# Editing an antibody Fv against Archaeoglobus fulgidus acylphosphatase

The target was acylphosphatase from Archaeoglobus fulgidus.

Target sequence: MIALEIYVSGNVQGVGFRYFTRRVARELGIKGYVKNLPDGRVYIYAVGEELTLDKFLSAVKSGPPLATVRGVEVKKAEIENYESFEVAY

Starting Fv, with heavy (H:) and light (L:) chains each numbered sequentially: VH: EVQLVQSGAEVKKPGSSVKVSCKASGYIFTNVVDSWVRQAPGQGLEWMGVINSLFRKINYAQKFQGRVTITADESTSTAYMELSSLRSEDTAVYYCAREYAISEEYEDYWGQGTLVTVSS VL: NFMLTQPHSVSESPGKTVTISCTRSSGSIDFTYVQWYQQRPGSAPTTVIYENNERPSGVPDRFSGSIDSSSNSASLTISGLKTEDEADYYCQSDDDLTDELVFGGGTKLTVL

Folding the sequences together gives this model.
Amino acid sequence: MIALEIYVSGNVQGVGFRYFTRRVARELGIKGYVKNLPDGRVYIYAVGEELTLDKFLSAVKSGPPLATVRGVEVKKAEIENYESFEVAY
Amino acid sequence: EVQLVQSGAEVKKPGSSVKVSCKASGYIFTNVVDSWVRQAPGQGLEWMGVINSLFRKINYAQKFQGRVTITADESTSTAYMELSSLRSEDTAVYYCAREYAISEEYEDYWGQGTLVTVSS
Amino acid sequence: NFMLTQPHSVSESPGKTVTISCTRSSGSIDFTYVQWYQQRPGSAPTTVIYENNERPSGVPDRFSGSIDSSSNSASLTISGLKTEDEADYYCQSDDDLTDELVFGGGTKLTVL
Repeated sequence: MIALEIYVSGNVQGVGFRYFTRRVARELGIKGYVKNLPDGRVYIYAVGEELTLDKFLSAVKSGPPLATVRGVEVKKAEIENYESFEVAY
Repeated sequence: EVQLVQSGAEVKKPGSSVKVSCKASGYIFTNVVDSWVRQAPGQGLEWMGVINSLFRKINYAQKFQGRVTITADESTSTAYMELSSLRSEDTAVYYCAREYAISEEYEDYWGQGTLVTVSS
Repeated sequence: NFMLTQPHSVSESPGKTVTISCTRSSGSIDFTYVQWYQQRPGSAPTTVIYENNERPSGVPDRFSGSIDSSSNSASLTISGLKTEDEADYYCQSDDDLTDELVFGGGTKLTVL
């Protein structure tokens, strides 16, 4: 179990990105949350097994059909306990 | 069993304020989302705002921005909605709704409604 | 924000199937989730569908939800219609940018 902070840049707000991320996270058993940042990026806090997080990151990099992902920054973070994966605002 | 119990009906004059409470009884959940919804007589549901206790975030419907204040007191498991500068068109039943999601379960609860009548 | 348009009323006989539509005016219906609420006269609403097609505990499986991306709409389907299903039904979805919740205008279901 590890925790990641993920910053997604591109055309990623207002295109269903947060709900796409929640769907993928819940299918994979990833815990945490996703939110829009004031600077136009999407922030993801994700907790899961390393191999599962690799699958999650691959999906995030692709994004939903109407998104354009130009960059993904990943940082290790401290584990915080969440019972599910939620859209935050 | 969880129930949301709202404060009683109120009659208000135009220009005044009303504060409706919504208290959880029975089992008390943490990390909840409390929404406020109103319904004018014979009309549909209208969302007013939400407080998300997990993220300490409040979001108001643009229509009510500046007139509505939503708060929560975790120690009493009570949420509040205050609407100021009341007009006759604010006459409605005001509902609180609380949702709680754990793992693979989704549960939501609605209060019984609070009738607020604004008349001169 | 967008609008969610529902038929004003629908009616059907006991034992039959009814479908209530909910069409989104702008932005994609797929951007966020759709919820469905049932409201009987004099009562608070209750959730019958959340996250497009999921049922809360205690909601019979004759209630189902679906999304049609091509028509930009959601549907609530009630099979095996019972007289107790006579109620107002509201769809609800979120604005993915502003996080405001939007309700449809409501549909009065009459069971004849």

All structures and binding effects were computed, not measured.

## L:D94R

The binder bearing L:D94R was predicted to stick to the target far better than the starting design. In CDR-L3, L:Asp94 had hydrogen-bonded to target Tyr19. Arginine kept that bond and also reached target Tyr89, hydrogen-bonding to it and resting against it, while L:Leu97 gained contact with target Gln13. The longer side chain probably helped by bridging both tyrosines. The edit was carried forward.

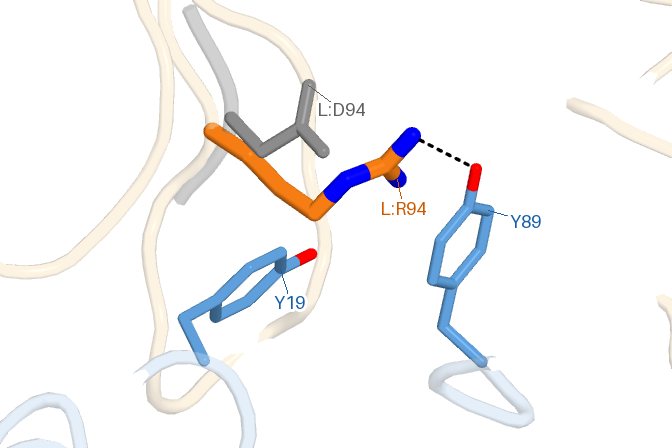
L:D94R with target Tyr19 and Tyr89, showing the old side chain in gray, the new in orange and target residues in blue. Only one of the repeated predictions is pictured each time, with dashes for its possible hydrogen bonds; the text goes by what most predictions agree on, which may be fewer bonds.

## L:D96P

With L:D96P applied, predicted binding fell far below that of the best design so far. L:Asp96 in CDR-L3 had hydrogen-bonded to the backbone of target Val15 and Gly16, and held target Arg18 through a salt bridge and a backbone hydrogen bond. The mutant could not be placed reliably on the target. Proline has neither a carboxylate nor a backbone NH, so it likely could not sustain this network.

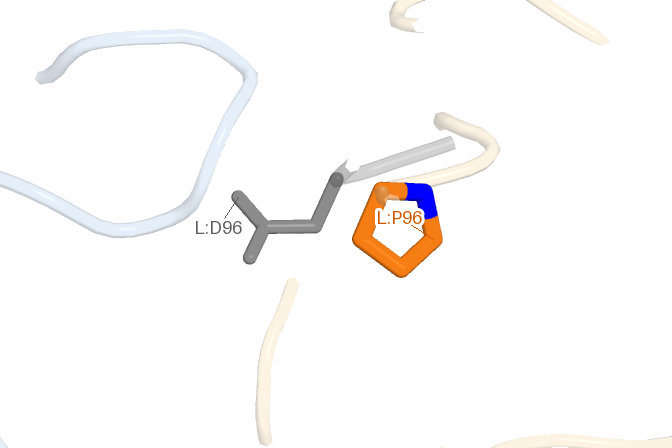
L:D96P, with the old binder laid onto the new pose and no target residue near enough to draw.

## H:K57T

For the H:K57T mutant, the computed strength of binding grew. In the best design so far, H:Lys57 of CDR-H2 had only leaned on target Tyr89. Threonine kept that contact and added a hydrogen bond to the tyrosine's backbone. A compact, uncharged residue may have suited this spot, though the bond itself need not have been the cause. The edit was kept.

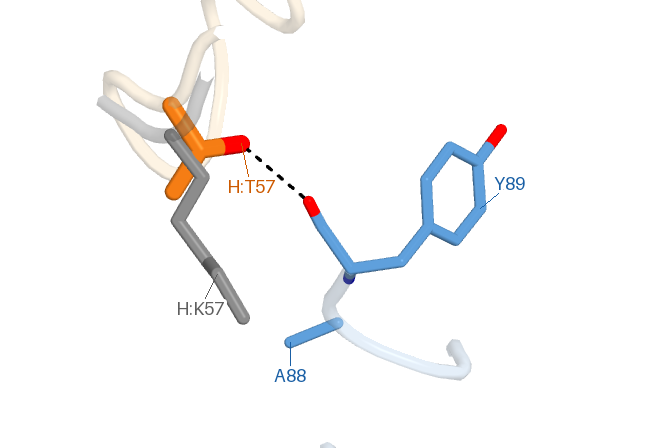
H:K57T beside target Ala88 and Tyr89.

## L:D99W

The predicted verdict on L:D99W was greatly worsened binding. L:Asp99 in CDR-L3 had formed a salt bridge with target Arg18 and touched target Tyr89. With tryptophan, no trustworthy binding arrangement emerged. Lost charge and added bulk could both have contributed.

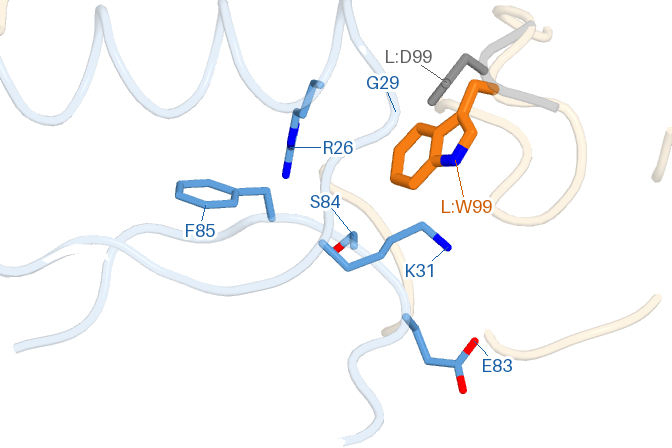
L:D99W, with the old binder laid onto the new pose, near target residues including Arg26, Lys31 and Glu83.

## L:T32Y

The L:T32Y substitution sharply reduced modelled affinity. L:Thr32 in CDR-L1 had lain against Tyr19 on the target's helix, and tyrosine did the same, so the contacts did not explain the loss. The position may have had little room for a ring.

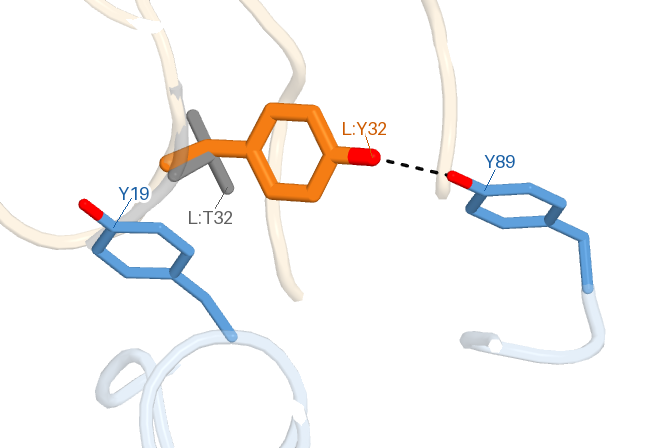
L:T32Y with target Tyr19 and Tyr89.

## H:I102G

The binder bearing H:I102G was predicted to hold the target better than the best design so far. H:Ile102 in CDR-H3 had pressed against target Glu83 and Glu86. Glycine instead hydrogen-bonded to Glu86 through its own backbone, and H:Glu104 gained a salt bridge with target Lys31. Removing a greasy side chain from between acidic groups plausibly let the loop settle into polar contacts. This edit joined L:D94R and H:K57T.

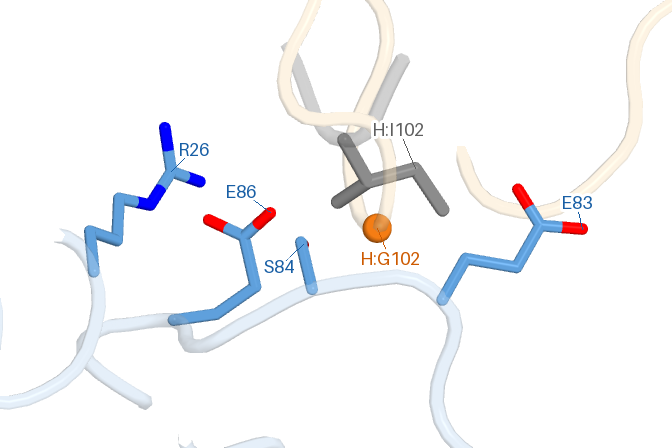
H:I102G among target Arg26, Glu83, Ser84 and Glu86.

## H:N52W

With H:N52W applied, binding was expected to be reduced. H:Asn52 in CDR-H2 had only grazed target Tyr89, whereas tryptophan covered target Glu86 through Tyr89. H:Val50 also gained contact with target Tyr89, as did H:Leu54 and H:Phe55 with target Tyr82. However, H:Thr57 and L:Arg94 lost their hydrogen bonds to Tyr89, and H:Phe55 left Glu86. The extra packing apparently did not repay what it displaced.

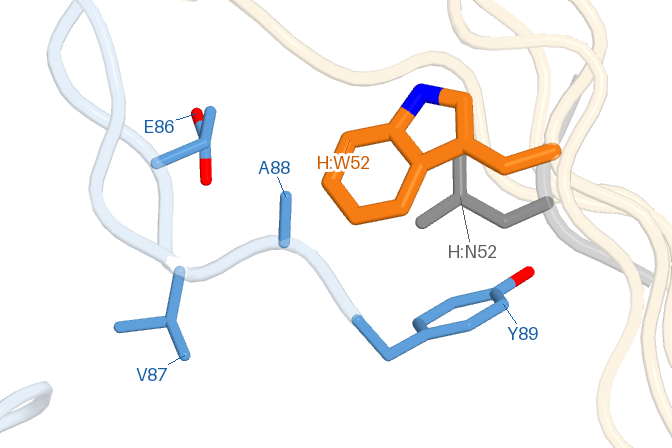
H:N52W with target Glu86, Val87, Ala88 and Tyr89.

## L:R94L

For the L:R94L mutant, predicted binding strength shrank. Leucine still touched target Tyr19 and Tyr89 but could not make the hydrogen bonds that L:Arg94 had made to them. Together with the original aspartate, which bonded only to Tyr19, this suggested that both reach and polarity mattered.

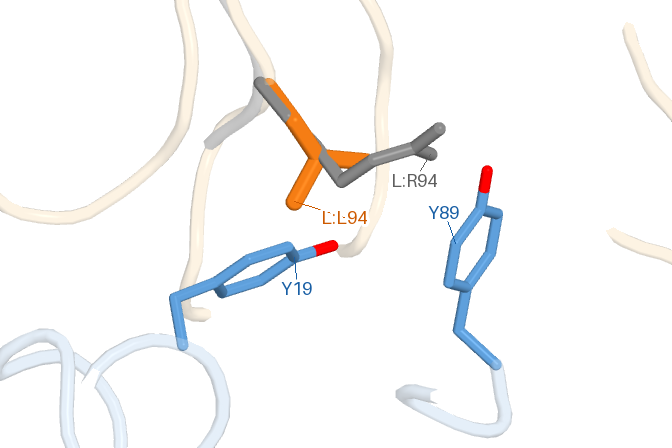
L:R94L with target Tyr19 and Tyr89.

## L:F31L

The computed verdict on L:F31L was worsened binding. L:Phe31 in CDR-L1 had spanned target Val15, Gly16 and Leu66. Leucine retained the first two but lost Leu66, suggesting that the aromatic ring was useful for covering both target loops.

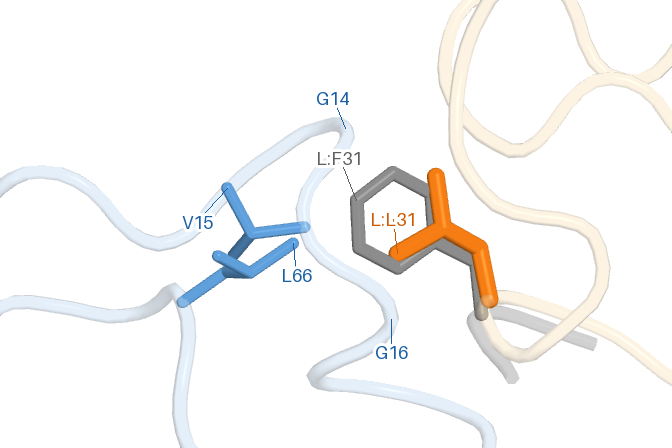
L:F31L near target Gly14, Val15, Gly16 and Leu66.

## L:D99N

The L:D99N substitution reduced predicted affinity. Asparagine stayed against target Tyr89, but the salt bridge with target Arg18 became a hydrogen bond. Since aspartate and asparagine are nearly the same shape, the missing charge was the likely cause.

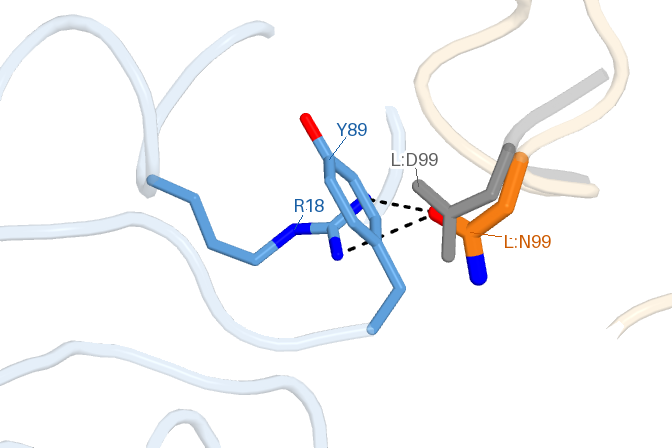
L:D99N with target Arg18 and Tyr89.

## H:S103G

The binder bearing H:S103G was predicted to stick about as well as the best design so far. At this CDR-H3 position, serine and glycine alike only brushed target Arg26, Glu83, Ser84 and Glu86. The salt bridge from H:Glu104 to target Lys31 disappeared at no evident cost, so it was probably dispensable. Serine was retained.

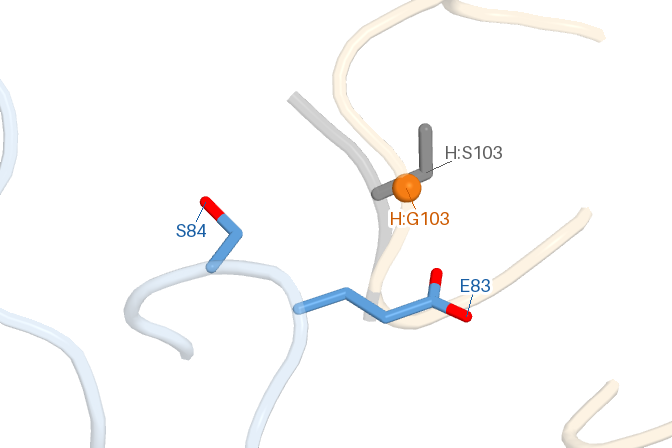
H:S103G near target Glu83 and Ser84.

## L:E51D

With L:E51D applied, modelled binding was maintained. L:Glu51 in CDR-L2 had formed a salt bridge with Arg22 on the target's helix, and the shorter aspartate preserved it. The flexible arginine presumably accommodated either length. Glutamate stayed in the design.

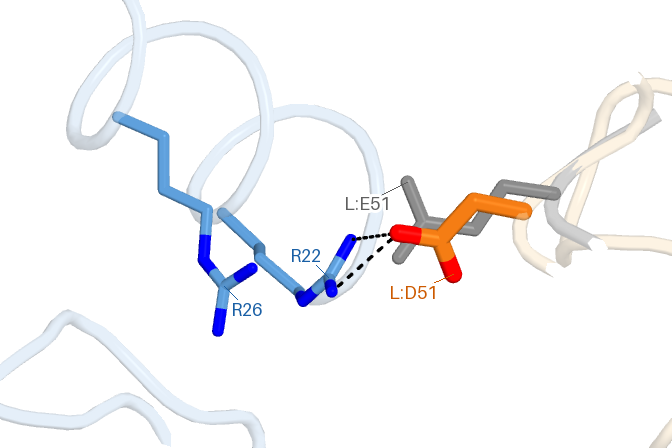
L:E51D with target Arg22 and Arg26.

## H:F55V

For the H:F55V mutant, computed binding strength shrank greatly. H:Phe55 in CDR-H2 had rested on Tyr33 in a target strand and on target Glu86 and Ala88. Valine kept Tyr33 and Ala88 but lost Glu86, and the salt bridge from H:Glu104 to target Lys31 broke. Because H:S103G had shed that bridge harmlessly, the loss of the broad ring was the likelier explanation.

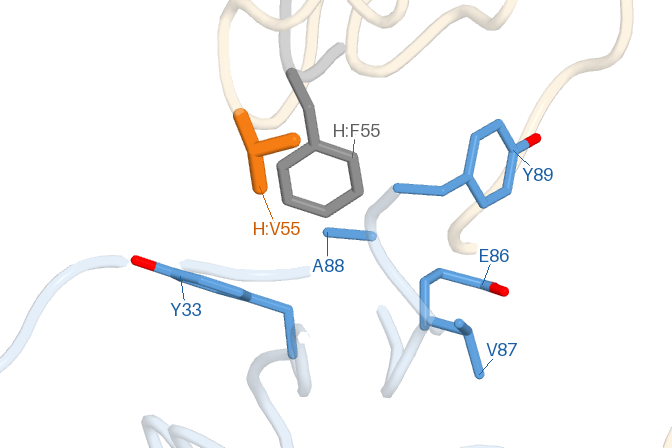
H:F55V with target Tyr33 and Glu86 through Tyr89.

## L:F31Y

The predicted verdict on L:F31Y was steady binding. Like phenylalanine, and unlike leucine, tyrosine covered target Val15, Gly16 and Leu66. The ring seemed to do the work, with the hydroxyl adding little. The edit was not adopted.

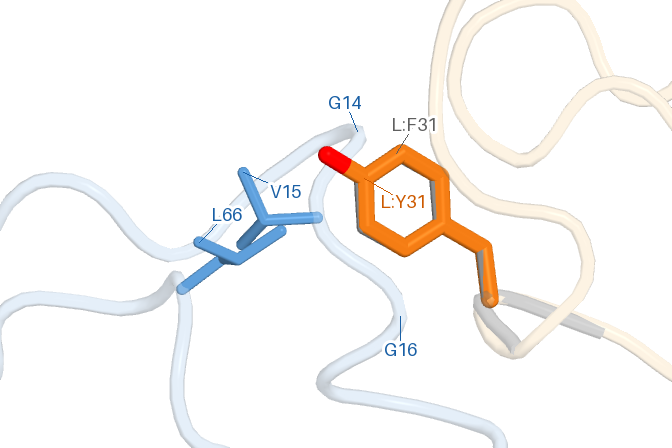
L:F31Y near target Gly14, Val15, Gly16 and Leu66.

## H:T57M

The H:T57M substitution was about neutral for predicted affinity. Methionine gave up the hydrogen bond from H:Thr57 to the backbone of target Tyr89 and lay against target Ala88 and Tyr89 instead. Packing apparently could stand in for that bond. Threonine was kept.

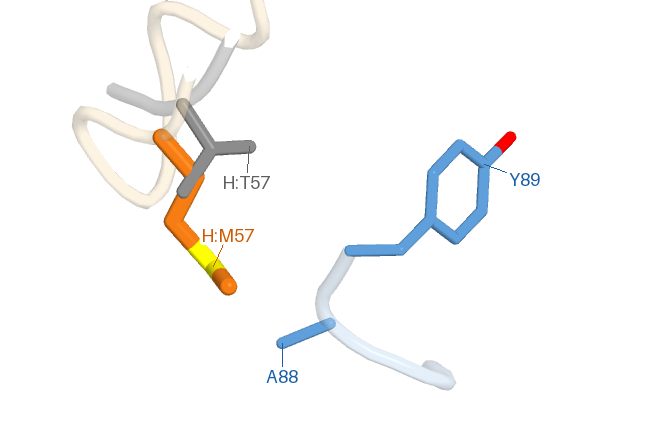
H:T57M beside target Ala88 and Tyr89.

## H:T57W

The binder bearing H:T57W was predicted to stick far worse than the best design so far. Tryptophan preserved the hydrogen bond to the backbone of target Tyr89 and packed against that residue, while L:Arg94 gained packing with target Tyr19. These contacts did not account for the drop. A large, rigid ring may have been harder to accommodate than threonine or methionine.

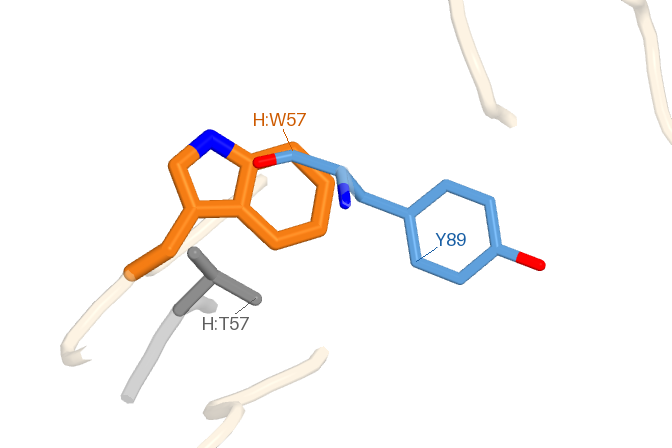
H:T57W beside target Tyr89.

## L:D96N

With L:D96N applied, binding was expected to be greatly reduced. L:Asp96 had by now hydrogen-bonded to the backbone of target Gly14, Val15 and Gly16 while still holding target Arg18. Like proline, asparagine left the complex without a dependable pose. That such a close analogue fared so poorly pointed to the carboxylate, which can accept bonds from several backbone NH groups while pairing with an arginine.

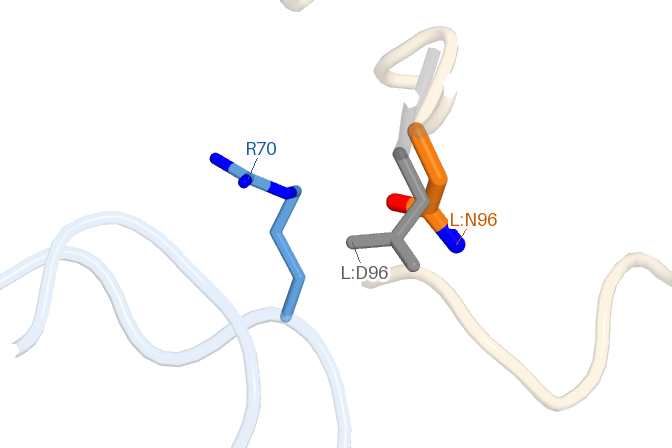
L:D96N, with the old binder laid onto the new pose and target Arg70 drawn.

## H:A101L

For the H:A101L mutant, predicted binding strength persisted. At this CDR-H3 position, both alanine and leucine made only marginal contact with target Glu86, so the added bulk seemed to find nothing to engage. Alanine remained.

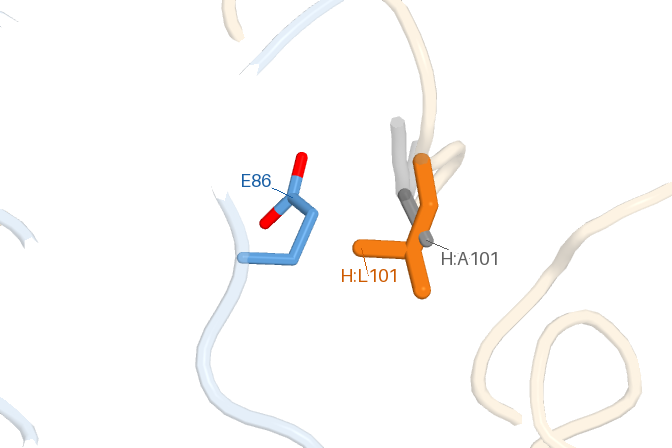
H:A101L near target Glu86.

## The final design

The best design overall carried L:D94R/H:K57T/H:I102G. It was predicted to bind far better than the starting Fv, and its interface was modelled with confidence.

Final sequence: VH: EVQLVQSGAEVKKPGSSVKVSCKASGYIFTNVVDSWVRQAPGQGLEWMGVINSLFRTINYAQKFQGRVTITADESTSTAYMELSSLRSEDTAVYYCAREYAGSEEYEDYWGQGTLVTVSS VL: NFMLTQPHSVSESPGKTVTISCTRSSGSIDFTYVQWYQQRPGSAPTTVIYENNERPSGVPDRFSGSIDSSSNSASLTISGLKTEDEADYYCQSRDDLTDELVFGGGTKLTVL

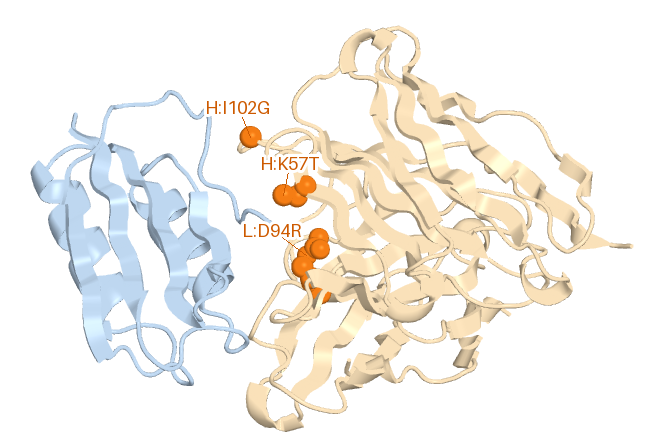
The final complex, with the target in pale blue, the binder in pale orange and the side chains changed from the start as orange spheres.

## What this target wanted from a binder

The predictions favored an acidic CDR-L3 facing target Arg18, with L:Asp96 also gripping the target's Gly14 to Gly16 backbone and L:Asp99 supplying another salt bridge. Beside them, a long hydrogen-bonding side chain, L:Arg94, linked target Tyr19 and Tyr89. Either acid at L:51 served opposite target Arg22.

Aromatic rings were favored at H:55, where phenylalanine lay over target Tyr33, Glu86 and Ala88, and at L:31, where phenylalanine or tyrosine reached target Leu66. Glycine was preferred to isoleucine at H:102 beside target Glu86, and threonine or methionine suited H:57 next to target Tyr89. The edits tried at H:101 and H:103 made little difference.

The predictions disfavored removing the charge at L:96 or L:99, putting leucine at L:94, and trading the rings at H:55 or L:31 for smaller aliphatic groups. They also disfavored large aromatics at L:32, L:99, H:52 and H:57, even where those added contacts.